Q: How does a binder grip a site that mixes exposed strand backbone, hydrophobic side chains and charged groups? The target is an Immunity protein 35 domain-containing protein from Flavobacteriales, and the binder is an 87-residue minibinder.

Target: MLNKEEIKEIAKRYVKEIQEEINIELIILSEMTINKSYGSIYFWGAKDSKKHRLAGNGPFLVESKAGRVLQFGTADPTEYYITQYENGTWKPGSNDVWYPN

Starting binder: ESEVVKEFLRAFDELGDGESRVVRVDKSELFEDEEPEEIEFRFRKVRVDGKELLIPEDIPDETEYVLVRKYKGFLLITDAADLAELQ

A: It has to pair with the backbone and cover the greasy surface without stranding a charge. The starting model does this mainly by laying the binder's fifth strand along target residues K51 to A55. Every structure here, and every gain, loss or tie, is a computational estimate rather than a measurement.

Q: Call the best design so far the parent. Binder Y71, in the fourth strand, rests against target I18, E21 and I22. With Y71→R, would the binder hold on more firmly?

A: No, less firmly, by prediction. No reliable pose emerges. A flexible, charged arginine may cover this partly hydrophobic helix surface poorly.

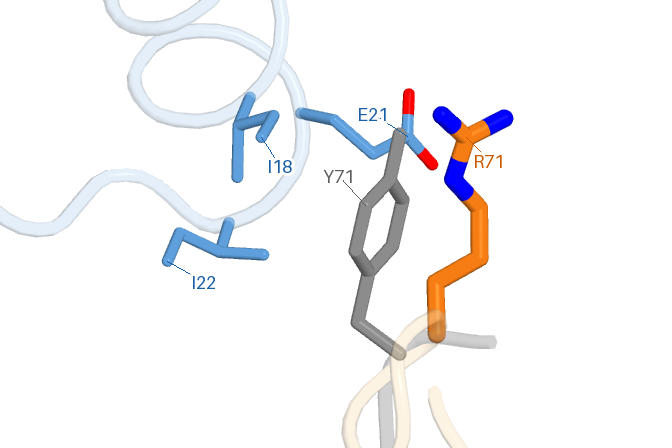
Y71→R on the parent's pose, with the old side chain gray, the new one orange, and target I18, E21 and I22 blue. Each close-up shows one of several predicted models, with close polar atoms joined by dashes; only those that persist from model to model count as bonds in the text.

Q: Binder L30, in a loop, makes a backbone hydrogen bond to target R53. Is L30→P a favourable change?

A: No, it is predicted to be unfavourable. The binder's placement becomes uncertain, perhaps because the loop needs leucine's side chain to hold its shape.

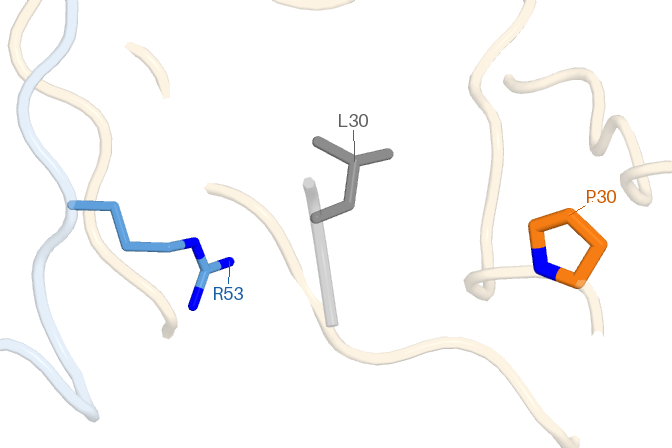
L30→P on the parent's pose, with target R53.

Q: Say whether Y71→F, at the binder ring touching target I18, E21 and I22, raises binding.

A: It doesn't; it lowers predicted binding and leaves the pose unsettled. Phenylalanine lacks only the hydroxyl, which suggests that this group matters, although the parent's contacts don't show why.

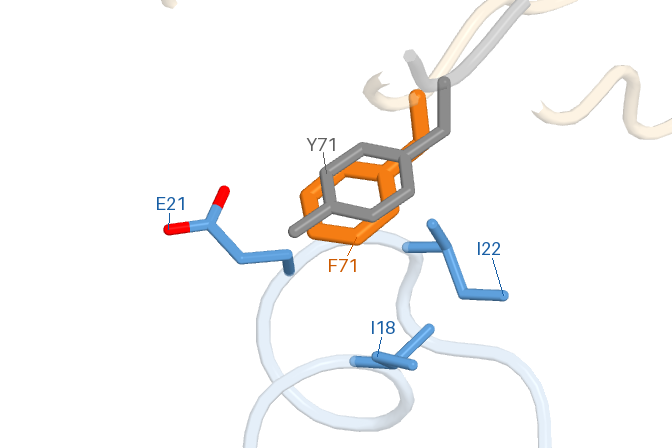
Y71→F beside target I18, E21 and I22.

Q: Does L30→E, where the binder's backbone bonds to target R53, improve complementarity?

A: No, modelled binding worsens, with no dependable pose. An acid near an arginine is no guarantee of a salt bridge, and as with proline, losing leucine may unsettle the loop.

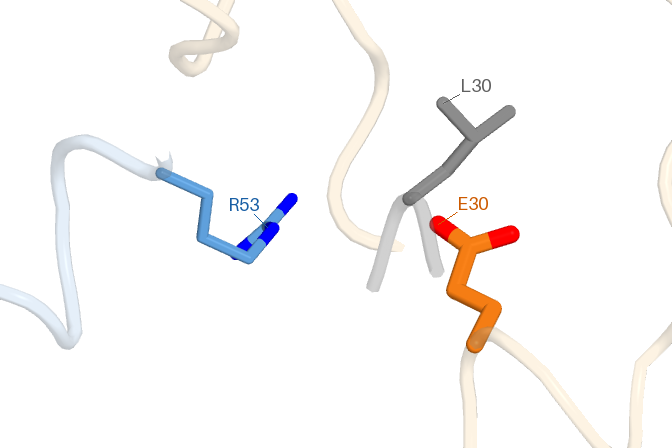
L30→E on the parent's pose, with target R53.

Q: Binder V5, in the first helix, touches target A55. How does V5→M compare with the parent?

A: It probably underperforms. The model cannot place it with confidence; methionine may be too long for the space valine fills.

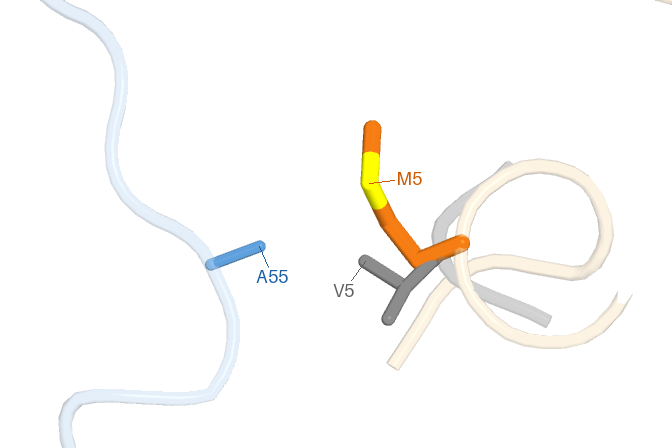
V5→M beside target A55.

Q: Binder F74, in the fifth strand, lies against target W44, G56, N57 and Q71. Would F74→S give a firmer hold?

A: No, a weaker one is expected. No clear docking results, plausibly because serine cannot replace a broad ring lying over tryptophan and glycine.

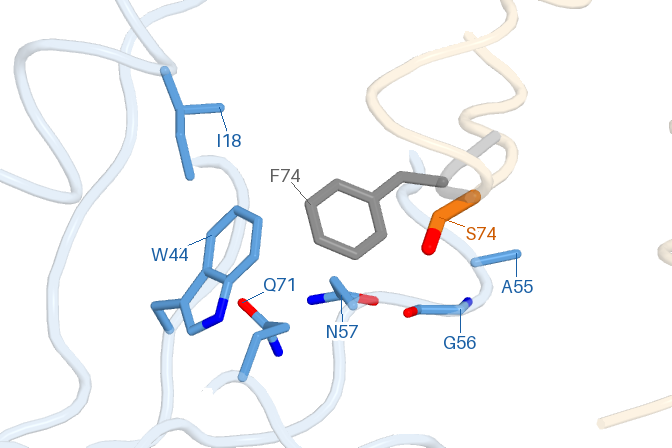
F74→S on the parent's pose, with target I18, W44, A55, G56, N57 and Q71.

Q: Further along that strand, binder D79 pairs with the backbone of target K51 and forms a salt bridge with target R53. Is D79→Y favourable?

A: Yes, it is predicted to be, and this variant becomes the parent. Tyrosine keeps the pairing, adds another backbone hydrogen bond to target K51, and lies against both K51 and R53. Their long aliphatic stems may suit a ring, but the pose also shifts. Binder F43 now meets target R53, and binder E52 reaches target T74 and A75, while binder E1, E29 and E32 lose their contacts.

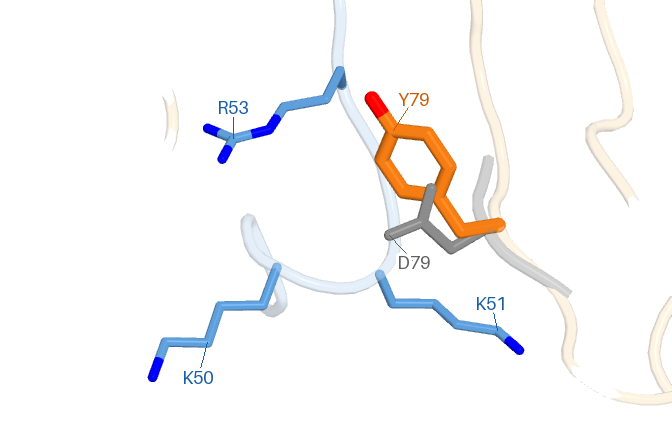
D79→Y beside target K50, K51 and R53.

Q: In this parent, binder Y71 touches target E21 and I22. Say whether Y71→S raises binding.

A: It does in the prediction, and the change is carried forward. Serine hydrogen-bonds to target E21, so a small hydroxyl donor seems to suit that carboxylate. The pose shifts again: binder V5, E29 and L76 regain target A55, R53 and I24 respectively, while binder F43 and E52 let go.

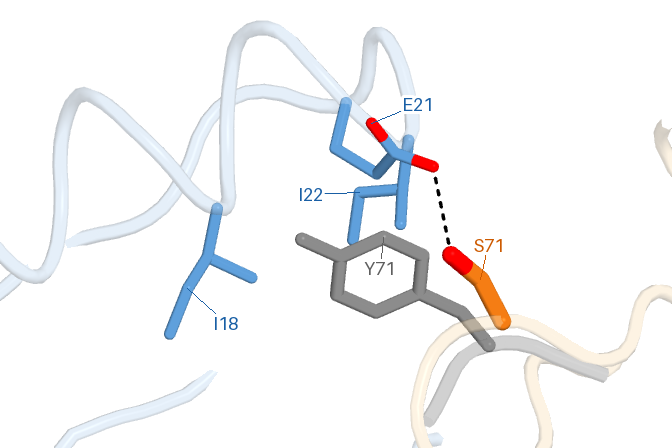
Y71→S beside target I18, E21 and I22.

Q: Binder F74 now covers target I18, W44, G56 and N57. Does F74→V improve the fit?

A: No, computed binding worsens greatly, and the pose is unresolved. Together with the serine result, this suggests that the patch needs a large, flat side chain as well as a hydrophobic one.

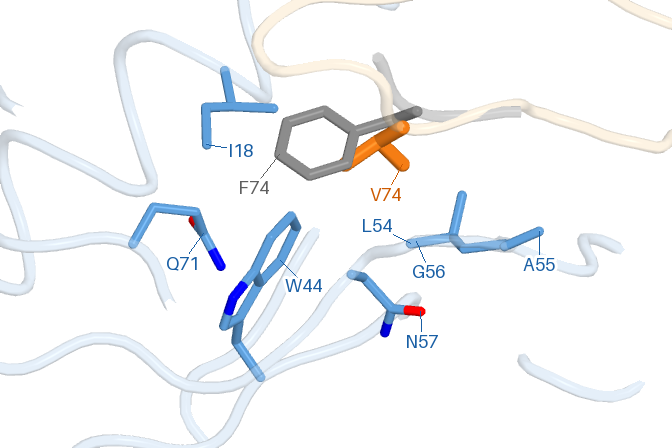
F74→V beside target I18, W44, L54, A55, G56, N57 and Q71.

Q: Binder A80, in the fifth strand, only grazes target K51. Evaluate A80→R against the parent.

A: It probably underperforms by a wide margin. Arginine finds no lasting partner, and binder Y79 loses its extra hydrogen bond to target K51. Repulsion from that lysine may contribute.

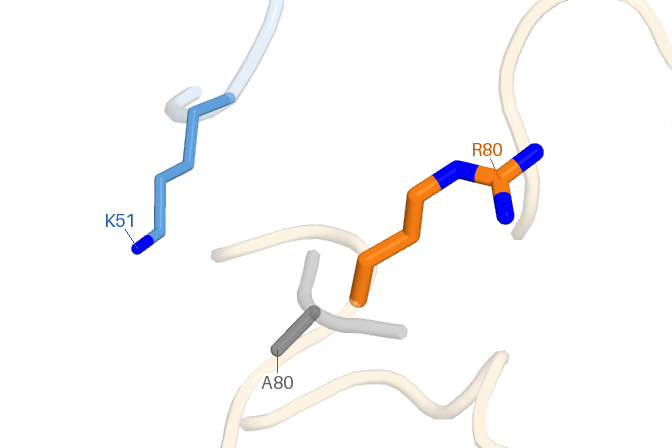
A80→R beside target K51.

Q: Binder S71 hydrogen-bonds to target E21. Would S71→F hold the target more firmly?

A: No, far less firmly, by prediction. The ring contacts target E21 and I22 but cannot donate that bond. The pose moves, bringing binder P56 and Y79 onto target R53 and taking binder L76 from target I24 to I22, while binder V5 and E29 lose contact. Again, a hydroxyl appears valuable here.

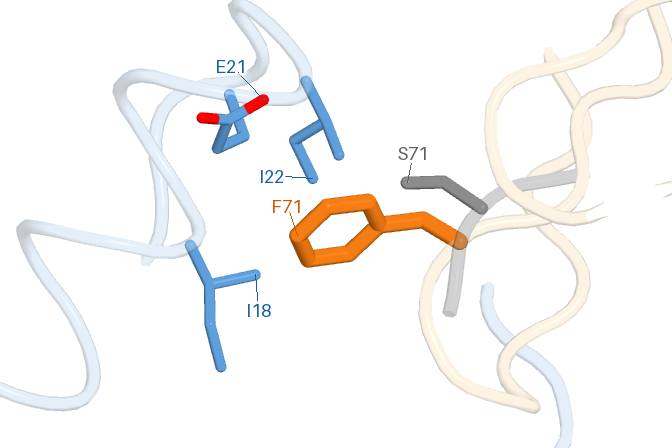
S71→F beside target I18, E21 and I22.

Q: Binder L75, in the fifth strand, pairs backbone to backbone with target A55. Is L75→K favourable?

A: No, it is modelled as strongly unfavourable, with no trustworthy pose. Lysine has the same backbone groups, so leucine's hydrophobic side chain may help keep the strand in position.

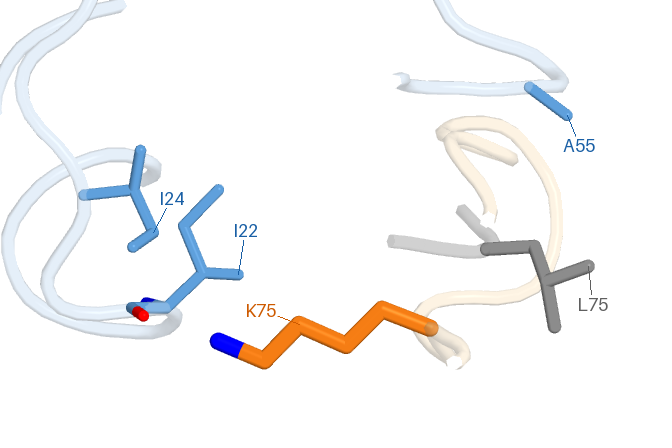
L75→K on the parent's pose, with target I22, I24 and A55.

Q: Binder I77, on the same strand, pairs with the backbone of target R53 and also leans on that residue. Say whether I77→S raises binding.

A: It doesn't; predicted binding falls sharply, and no definite complex forms. Serine likely gives up both the packing and isoleucine's preference for strands.

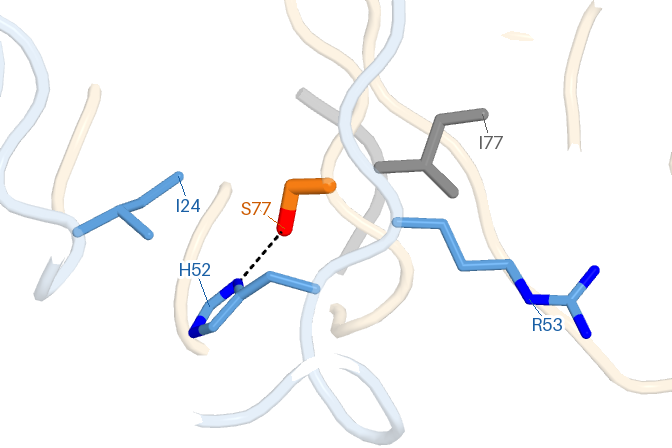
I77→S beside target I24, H52 and R53.

Q: Does I77→E, at that same contact with target R53, improve complementarity?

A: No, computed binding is much worse, and the placement is doubtful. Even an opposite charge seems unable to replace a branched hydrophobic side chain here.

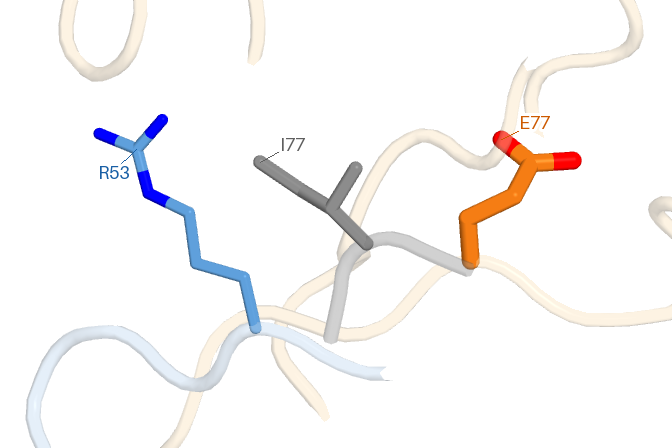
I77→E on the parent's pose, with target R53.

Q: Binder E85, in a loop, now just brushes target K51. How does E85→A compare with the parent?

A: It probably falls far short, and no firm pose is found. So slight a contact doesn't explain the drop, though longer-range attraction to the target's basic residues could matter.

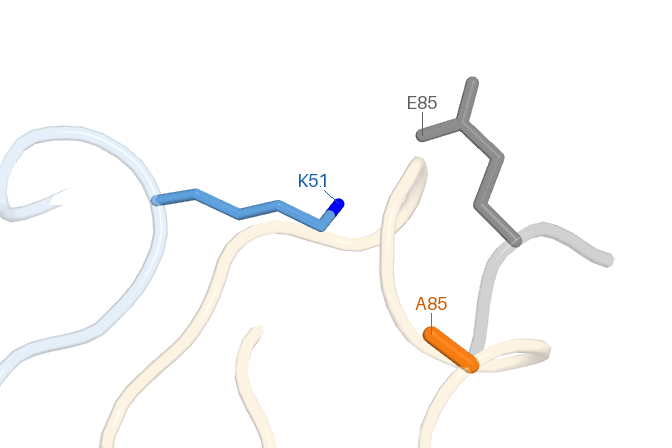
E85→A on the parent's pose, with target K51.

Q: Binder E34 sits in a loop without any consistent target contact. Would E34→V tighten the hold?

A: No, a much looser hold is expected. The docking becomes uncertain, and the contacts offer no explanation.

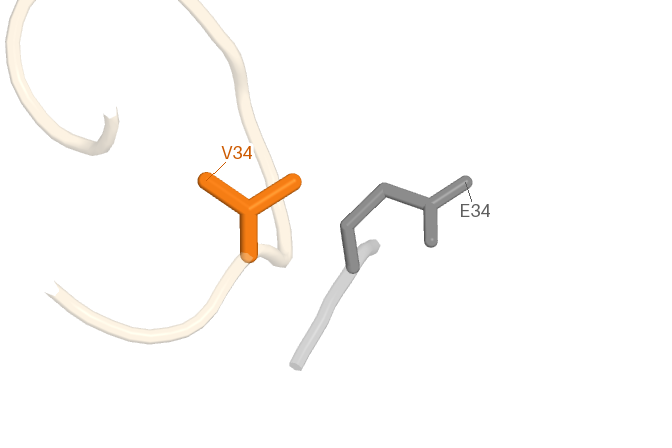
E34→V, with no target residue near enough to draw.

Q: Binder S2, in the opening loop, hydrogen-bonds to target R53. Is S2→D favourable?

A: It is predicted to be neutral, so the parent keeps serine. Aspartate makes a salt bridge with target R53, and binder K72 gains packing and a salt bridge with target E21. The cost of pulling water off these charges may cancel the benefit.

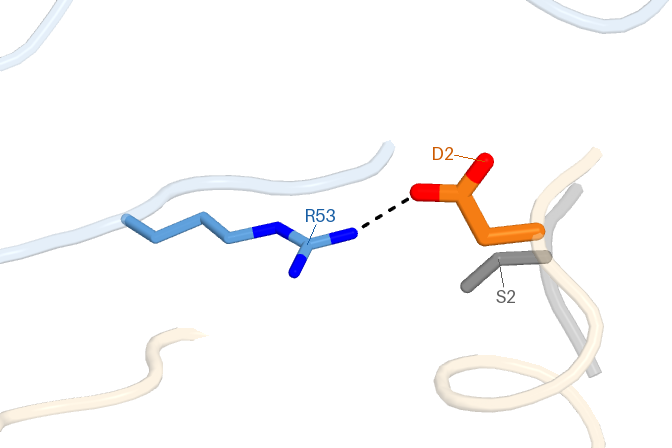
S2→D beside target R53.

Q: Binder R69, in the fourth strand, hydrogen-bonds to the backbone of target I22. Say whether R69→M raises binding.

A: It does in the model, and this variant becomes the parent. Methionine settles against target I22, and binder K72 meets target E21, though binder Y79 loses its extra hydrogen bond to target K51. Nonpolar cover for the isoleucine seems to be worth more than arginine's hydrogen bond.

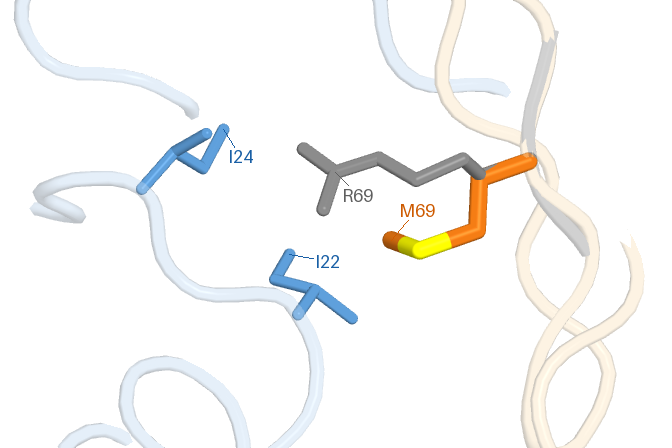
R69→M beside target I22 and I24.

Q: In this parent, binder E85 has no persistent target contact. Does E85→P improve the interface?

A: No, predicted binding worsens. Proline finds no partner either, and binder T78 stops resting on target K51. As with alanine, the lost negative charge may be responsible.

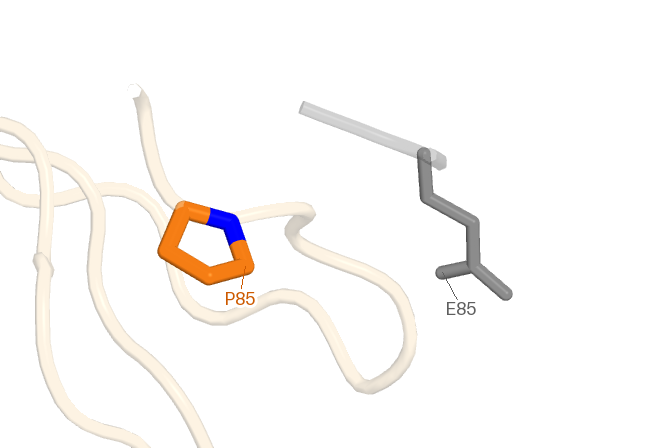
E85→P with the parent laid onto the new pose and no target residue near enough to draw.

Q: Which design comes out best overall?

A: The one carrying D79→Y, Y71→S and R69→M. It is predicted to bind far better than the starting binder, and its interface is modelled with confidence.

Final binder: ESEVVKEFLRAFDELGDGESRVVRVDKSELFEDEEPEEIEFRFRKVRVDGKELLIPEDIPDETEYVLVMKSKGFLLITYAADLAELQ

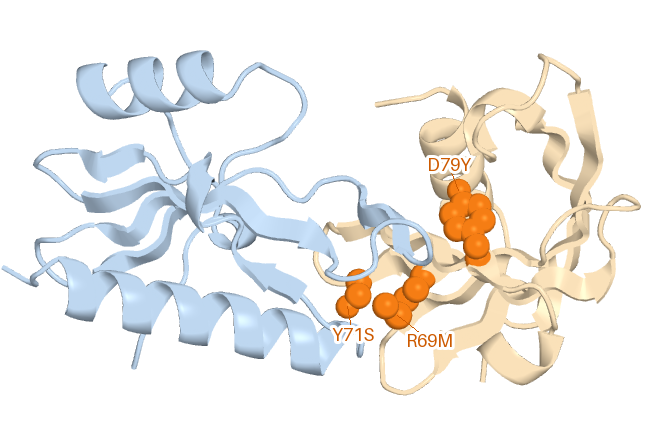
The whole final complex, with the target pale blue, the binder pale orange and the changed side chains as orange spheres.

Q: What does this target want from a binder?

A: The predictions favor a paired strand, with binder L75, I77 and Y79 bonding to the backbones of target A55, R53 and K51. They favor hydrophobic side chains at binder positions 75 and 77, tyrosine over aspartate at 79, and an aromatic ring at 74 against target W44 and G56. In between, binder L76 covers target I24, H52 and L54, and binder T78 hydrogen-bonds to target H52, though neither position is varied.

Along the target's helix, they favor serine at binder position 71 for target E21 and methionine at binder position 69 for target I22. On the binder, they disfavor shrinking F74, making L75 or I77 polar, putting phenylalanine or arginine at 71, lengthening V5 to methionine and adding arginine at 80. They also favor keeping binder L30, E34 and E85, since a side chain with little direct contact is not necessarily free to change.